# Side-chain recognition between a minibinder and a nuclear transport factor 2 family protein

A tryptophan on one of the target's strands, with aspartate-bearing loops close by, marked one end of the binding site. Elsewhere the site offered phenylalanines, a short helical stretch and a loop of small, mostly nonpolar residues. The target was a nuclear transport factor 2 family protein from the Terrabacteria group, possibly a single domain of it, and its partner was a 64-residue helical minibinder. All structures and outcomes came from computation rather than experiment.

Target sequence: MSLLADHVRRFNEGVRTGDFSTMAAAFTEDAEMHFEGVPAGPFLGRDAIEAAYREQPPDDEVEIIGSEERDGVVIARYAWRRDNGRKAGEMRLYPRNRHIRKLVVTFE

Starting binder sequence: MTVEEAIRETEELLKIDFGHEWVLPLGLKIALRKLKKAKKTGIGVEKTVEEAEALINFVKKRKQ

Backbone model:
């Protein structure tokens, strides 16, 4: 089971339930989340990441429409499920062991 | 921009339906809390307003 697939599953569970604690637990304690091209964030630390999603939950689930790995970084293109596979952006996942050390998200 | 103007602008922008761009209202909510704190304490007002204005302007251009 890939770290990327687990992240997407946990993200989608959070969207459905309003509870993002399982998703946040997959990040390292000192993890960072960055939104590229937007003057918001970064969100530093597992607790800040969970709080951000709880305060403003995304309103749809996502699916991965393509992915690759370069230099230990997972690069994935994602789409919002209601948008019929239209690319919404990329996520770049920096793993550390079985956890996420850093996640960079873009919006098109 | 004054801290009062930044607060008002931020509150108005938060009324927009941002759809999938969920990080924008999150950023605005964080900015609003910082602005209100700066207004109350008088500490860091200039820098807080400057940062909020950058986000306000970004959102306005994007949602035209």

In the starting model, the binder's second helix supplied most of the contacts, with others from the preceding loop and the third helix. Each step made one substitution in the best design so far, called the baseline, and was judged against it.

## Lysine in place of Ile30

With lysine in place of Ile30, the binder was predicted to perform worse than the baseline. The isoleucine, on the second helix, had rested against target Phe43, whereas the lysine found no lasting partner. A compact hydrocarbon probably suited the aromatic ring better than a flexible, charged chain. Ile30 stayed.

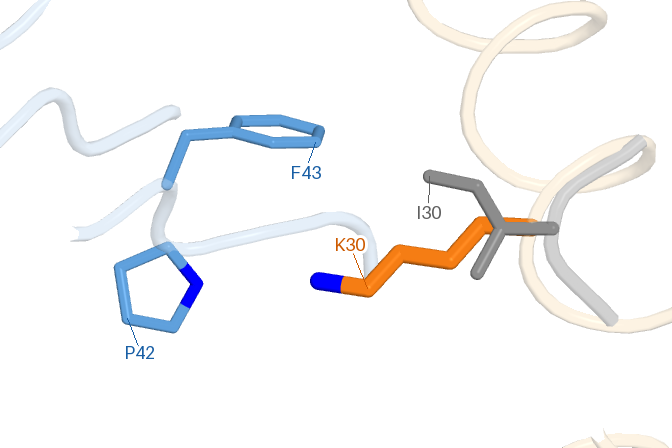
Lysine in place of binder Ile30 near target Pro42 and Phe43, with the old side chain gray, the new one orange and target residues blue. In every panel, a dashed line is a polar contact in that particular model; a bond that most other predictions lack is treated as absent in the text.

## Phenylalanine in place of Val23

Phenylalanine in place of Val23 was expected to make the binder a tighter partner. From the second helix, valine had touched target Phe35 and Phe107, and the ring kept both while reaching Val38. Elsewhere, binder Leu26 met target Phe35 and binder Arg62 hydrogen-bonded to the backbone of target Glu108, although binder Trp22 lost target Phe107. The larger side chain apparently filled this nonpolar patch more completely. Phe23 entered the baseline.

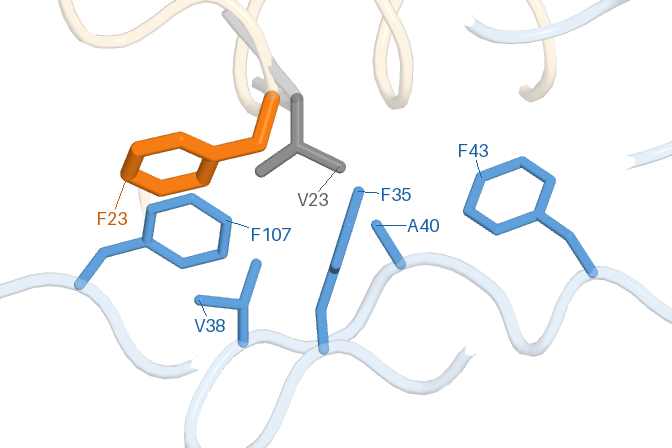
Phenylalanine in place of binder Val23, with target Phe35, Val38, Ala40, Phe43 and Phe107.

## Phenylalanine in place of Gly27

The predicted effect of phenylalanine in place of Gly27 was enhanced binding. One helical turn beyond Phe23, glycine had only grazed target Ala40. The ring lay against target Phe35, Val38, Ala40, Gly41 and Phe43, seemingly occupying space that had been empty. On the binder's third helix, Ala54 took over from Leu55 against target Pro39, and Phe58 gained target Gly37 and Phe107. Binder Leu26 and Lys29 gave up their packing with target Phe35 and Glu55, respectively. Phe27 was carried forward alongside Phe23.

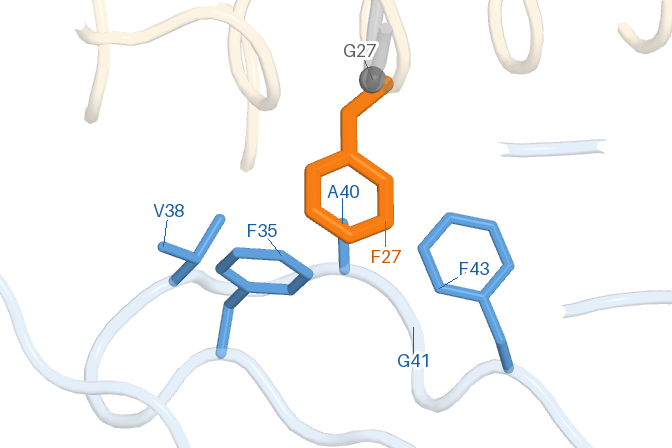
Phenylalanine in place of binder Gly27, with target Phe35, Val38, Ala40, Gly41 and Phe43.

## Glycine in place of Leu55

The complex bearing glycine in place of Leu55 was modelled as far looser than the baseline. This third-helix leucine had only brushed target Val38, Pro39 and Ala40, so its direct contacts hardly explained the loss. However, binder Phe27 shifted from target Phe35 and Val38 toward Pro39, among other rearrangements. Leucine may have braced that ring, or glycine may have destabilized the helix. Leu55 was retained.

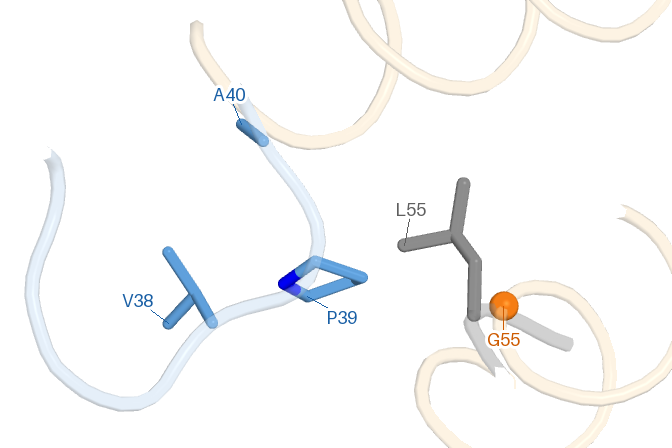
Glycine in place of binder Leu55, beside target Val38, Pro39 and Ala40.

## Asparagine in place of His20

The variant with asparagine in place of His20 performed on par with the baseline in the prediction. In the loop before the second helix, histidine had hydrogen-bonded to target Asp59 and leaned on Asp60 and Trp80. Asparagine kept Trp80 and bonded to target Arg82 instead, so one polar contact plausibly compensated for another. The baseline kept His20.

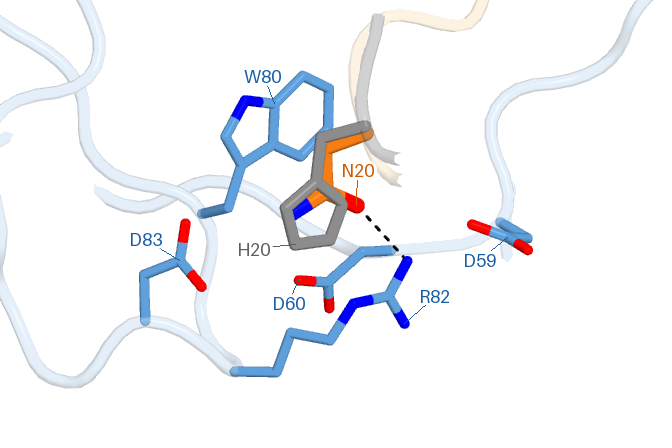
Asparagine in place of binder His20, with target Asp59, Asp60, Trp80, Arg82 and Asp83.

## Glutamate in place of Lys61

Glutamate in place of Lys61 was expected to leave affinity about the same. Neither residue engaged the target steadily from this third-helix position, which probably explained why reversing the charge mattered so little. Lys61 remained.

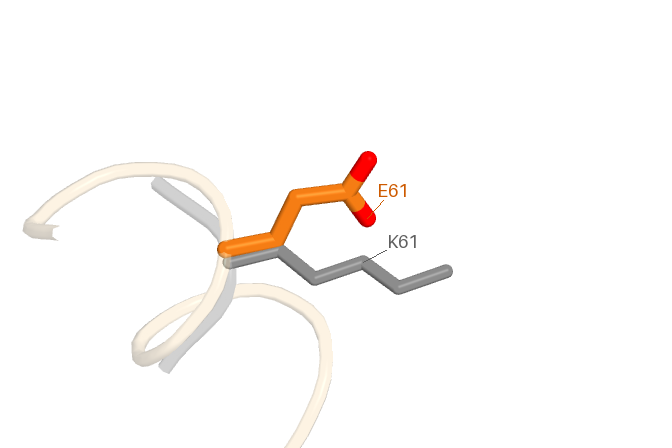
Glutamate in place of binder Lys61, with no target residue near enough to be drawn.

## Threonine in place of Phe27

Threonine in place of Phe27 greatly reduced predicted binding. Of the surface the ring had covered, from target Phe35 to Phe43, threonine touched only Ala40. The third-helix contacts that had arrived with Phe27 also disappeared, and binder Leu55 returned to target Pro39. Like glycine, threonine seemed too small to span the patch. Phe27 stayed.

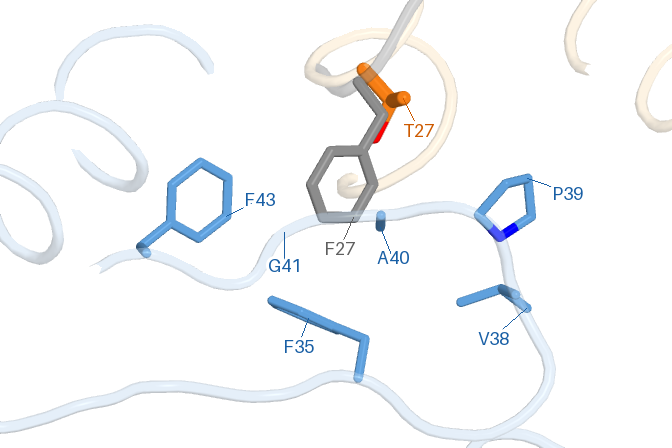
Threonine in place of binder Phe27, with target Phe35, Val38, Pro39, Ala40, Gly41 and Phe43.

## Glutamate in place of Lys37

With glutamate in place of Lys37, the computed complex was essentially as tight as the baseline. The position lay farther along the second helix, and neither side chain had a stable contact with the target, so its charge appeared unimportant. The substitution was not adopted.

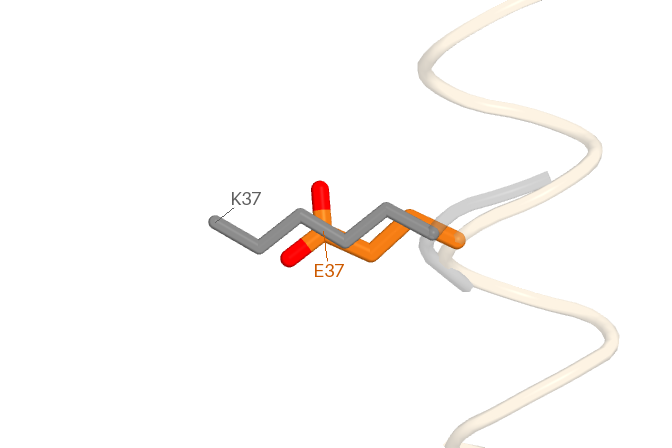
Glutamate in place of binder Lys37, with no target residue within drawing range.

## Alanine in place of Arg33

The variant with alanine in place of Arg33 was predicted to fare worse than the baseline. Arginine had formed a salt bridge from the second helix to target Glu55, while alanine touched nothing steadily. Binder Lys29 picked up a salt bridge to the same glutamate, but apparently could not make up the difference. Arg33 was kept.

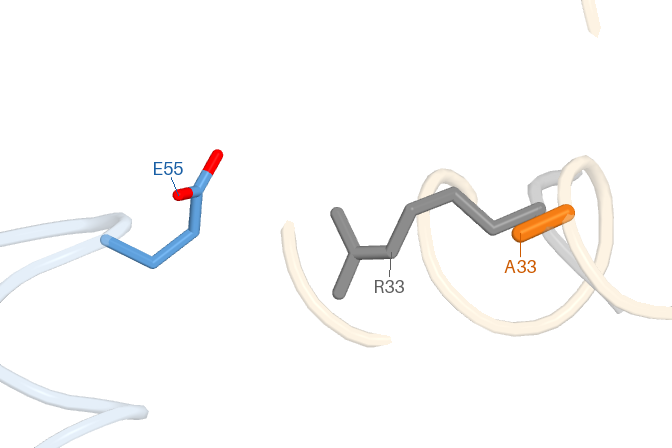
Alanine in place of binder Arg33, opposite target Glu55.

## Glutamine in place of Phe23

Glutamine in place of Phe23 made the binder a much looser partner in the model. It still met target Phe35 and Phe107 but lost Val38. Binder Glu21 and Leu24 came against target Phe107, while binder Phe58 parted from that residue and from target Gly37. A polar amide was probably a poor replacement for a broad ring in such nonpolar surroundings. Phe23 remained.

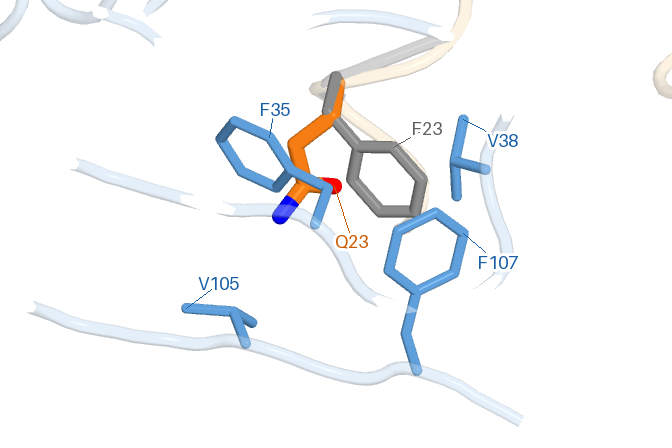
Glutamine in place of binder Phe23, with target Phe35, Val38, Val105 and Phe107.

## Isoleucine in place of Val59

Isoleucine in place of Val59 had little effect on predicted binding. Both side chains sat on the third helix without a persistent target contact, so the extra carbon presumably added nothing to the interface. Val59 stayed.

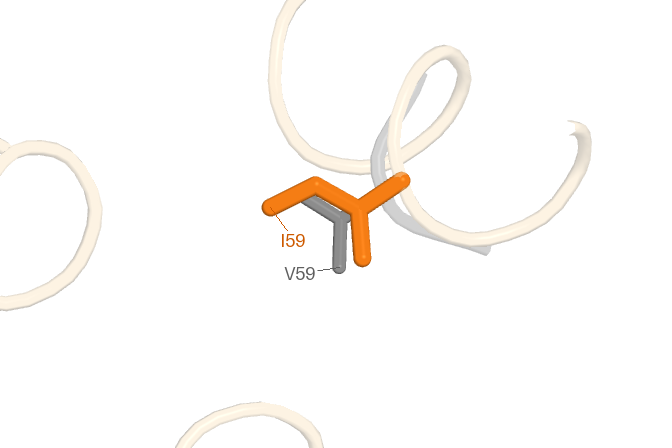
Isoleucine in place of binder Val59, with no target residue close enough to appear.

## Leucine in place of Phe23

The complex with leucine in place of Phe23 was computed to be far looser than the baseline. Leucine held target Phe35 but lost Val38 and Phe107. The disturbance spread, as binder Trp22 lost target Phe35 and binder Phe27 lost target Gly41. Together with valine and glutamine, this suggested that the position needed the reach and flat shape of a ring, beyond simple hydrophobicity. Phe23 was retained.

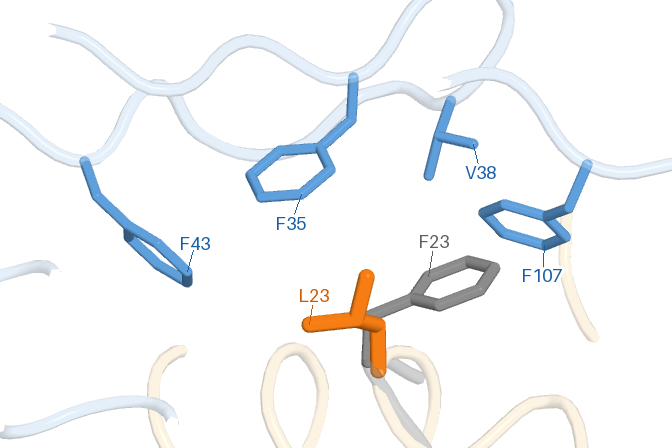
Leucine in place of binder Phe23, with target Phe35, Val38, Phe43 and Phe107.

## Isoleucine in place of Trp22

With isoleucine in place of Trp22, predicted performance fell far below the baseline. At the start of the second helix, tryptophan had nestled among target Phe35, Tyr53, Gln56, Pro58 and Trp80. Isoleucine reached neither Phe35 nor Trp80. Binder Phe23 shifted from target Val38 toward Met33, Phe43 and Tyr53, and binder Ile30 lost target Phe43. The large indole probably both filled its pocket and held the helix in position. Trp22 stayed.

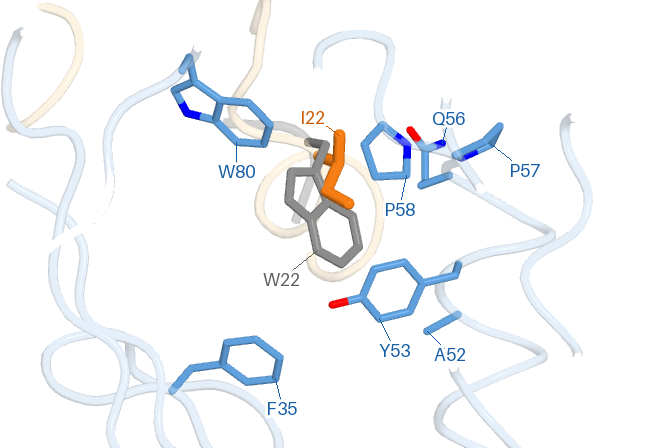
Isoleucine in place of binder Trp22, with target Phe35, Ala52, Tyr53, Gln56, Pro57, Pro58 and Trp80.

## Lysine in place of Phe27

Lysine in place of Phe27 was expected to yield a much weaker partner. The variant could not be placed on the target with confidence, so its contacts were unknown. A charged chain was plausibly ill suited to the nonpolar surface that the ring had covered around target Phe35, Val38 and Phe43. The baseline kept Phe27.

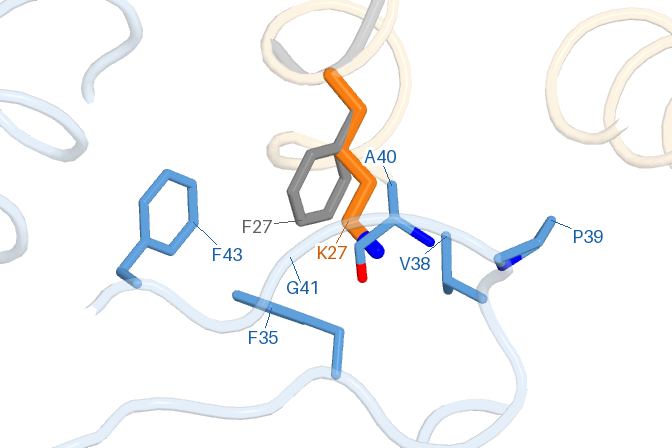
Lysine in place of binder Phe27, laid onto the baseline's pose beside target Phe35, Val38, Pro39, Ala40, Gly41 and Phe43.

## Histidine in place of Arg62

Histidine in place of Arg62 left predicted binding roughly unchanged. Both residues lay against target Phe107 from the third helix, but only arginine hydrogen-bonded to the backbone of target Glu108. That bond appeared dispensable, or was offset by a new contact between binder Leu24 and target Val38. Arg62 remained.

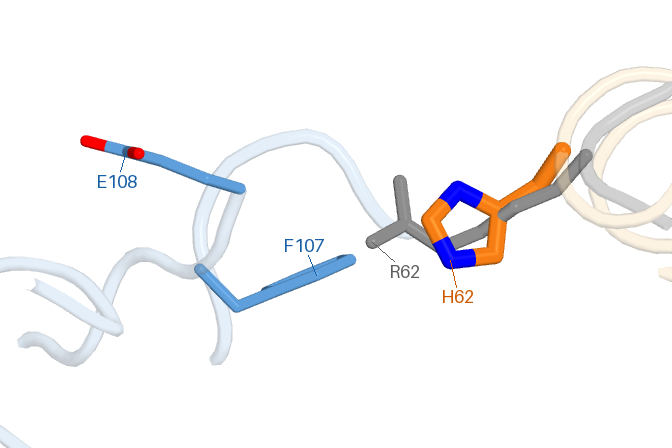
Histidine in place of binder Arg62, with target Phe107 and Glu108.

## Aspartate in place of His20

The complex bearing aspartate in place of His20 was predicted to be looser than the baseline. Aspartate kept target Trp80 and formed a salt bridge with Arg82, but it lost the hydrogen bond to Asp59 and brought negative charge close to Asp59, Asp60 and Asp83. Because the similarly shaped, neutral asparagine had been tolerated, repulsion was the likely cause. His20 stayed.

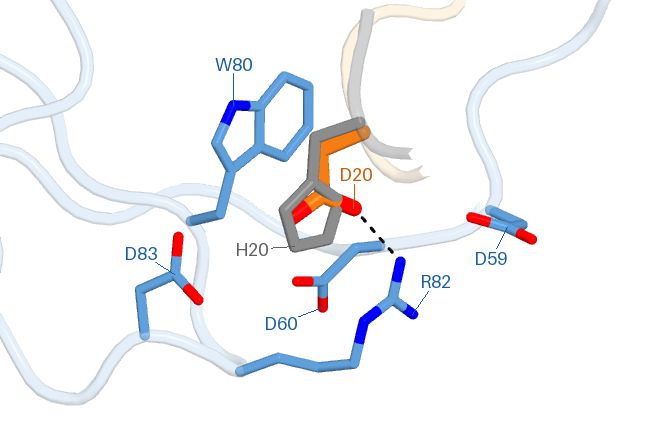
Aspartate in place of binder His20, with target Asp59, Asp60, Trp80, Arg82 and Asp83.

## What the target wanted from a binder

The best design carried phenylalanine in place of both Val23 and Gly27. It was predicted to bind far better than the starting design, through a confidently modelled interface.

Final binder sequence: MTVEEAIRETEELLKIDFGHEWFLPLFLKIALRKLKKAKKTGIGVEKTVEEAEALINFVKKRKQ

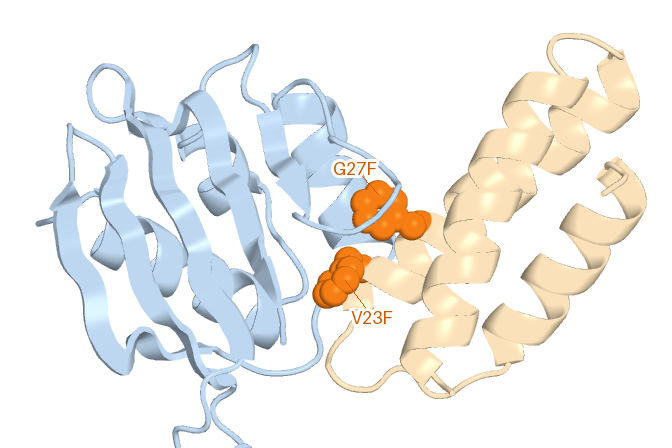
The final complex, with the target pale blue, the binder pale orange and the side chains that differed from the start as orange spheres.

The predictions favored large aromatic side chains on the binder's second helix: Trp22 reaching target Phe35 and Trp80, Phe23 spanning target Phe35, Val38 and Phe107, and Phe27 covering target Phe43 and the adjoining loop. Around this core, they favored nonpolar Ile30 against target Phe43, positively charged Arg33 opposite target Glu55, and histidine or asparagine at binder position 20. Binder Leu26 and Phe58 also packed broadly but were never varied, while binder positions 37, 59, 61 and 62 tolerated the substitutions tried.

The predictions disfavored smaller or polar replacements for the core rings, lysine at binder position 30, alanine at 33, glycine at 55, and a negative charge at 20 beside the target's aspartates.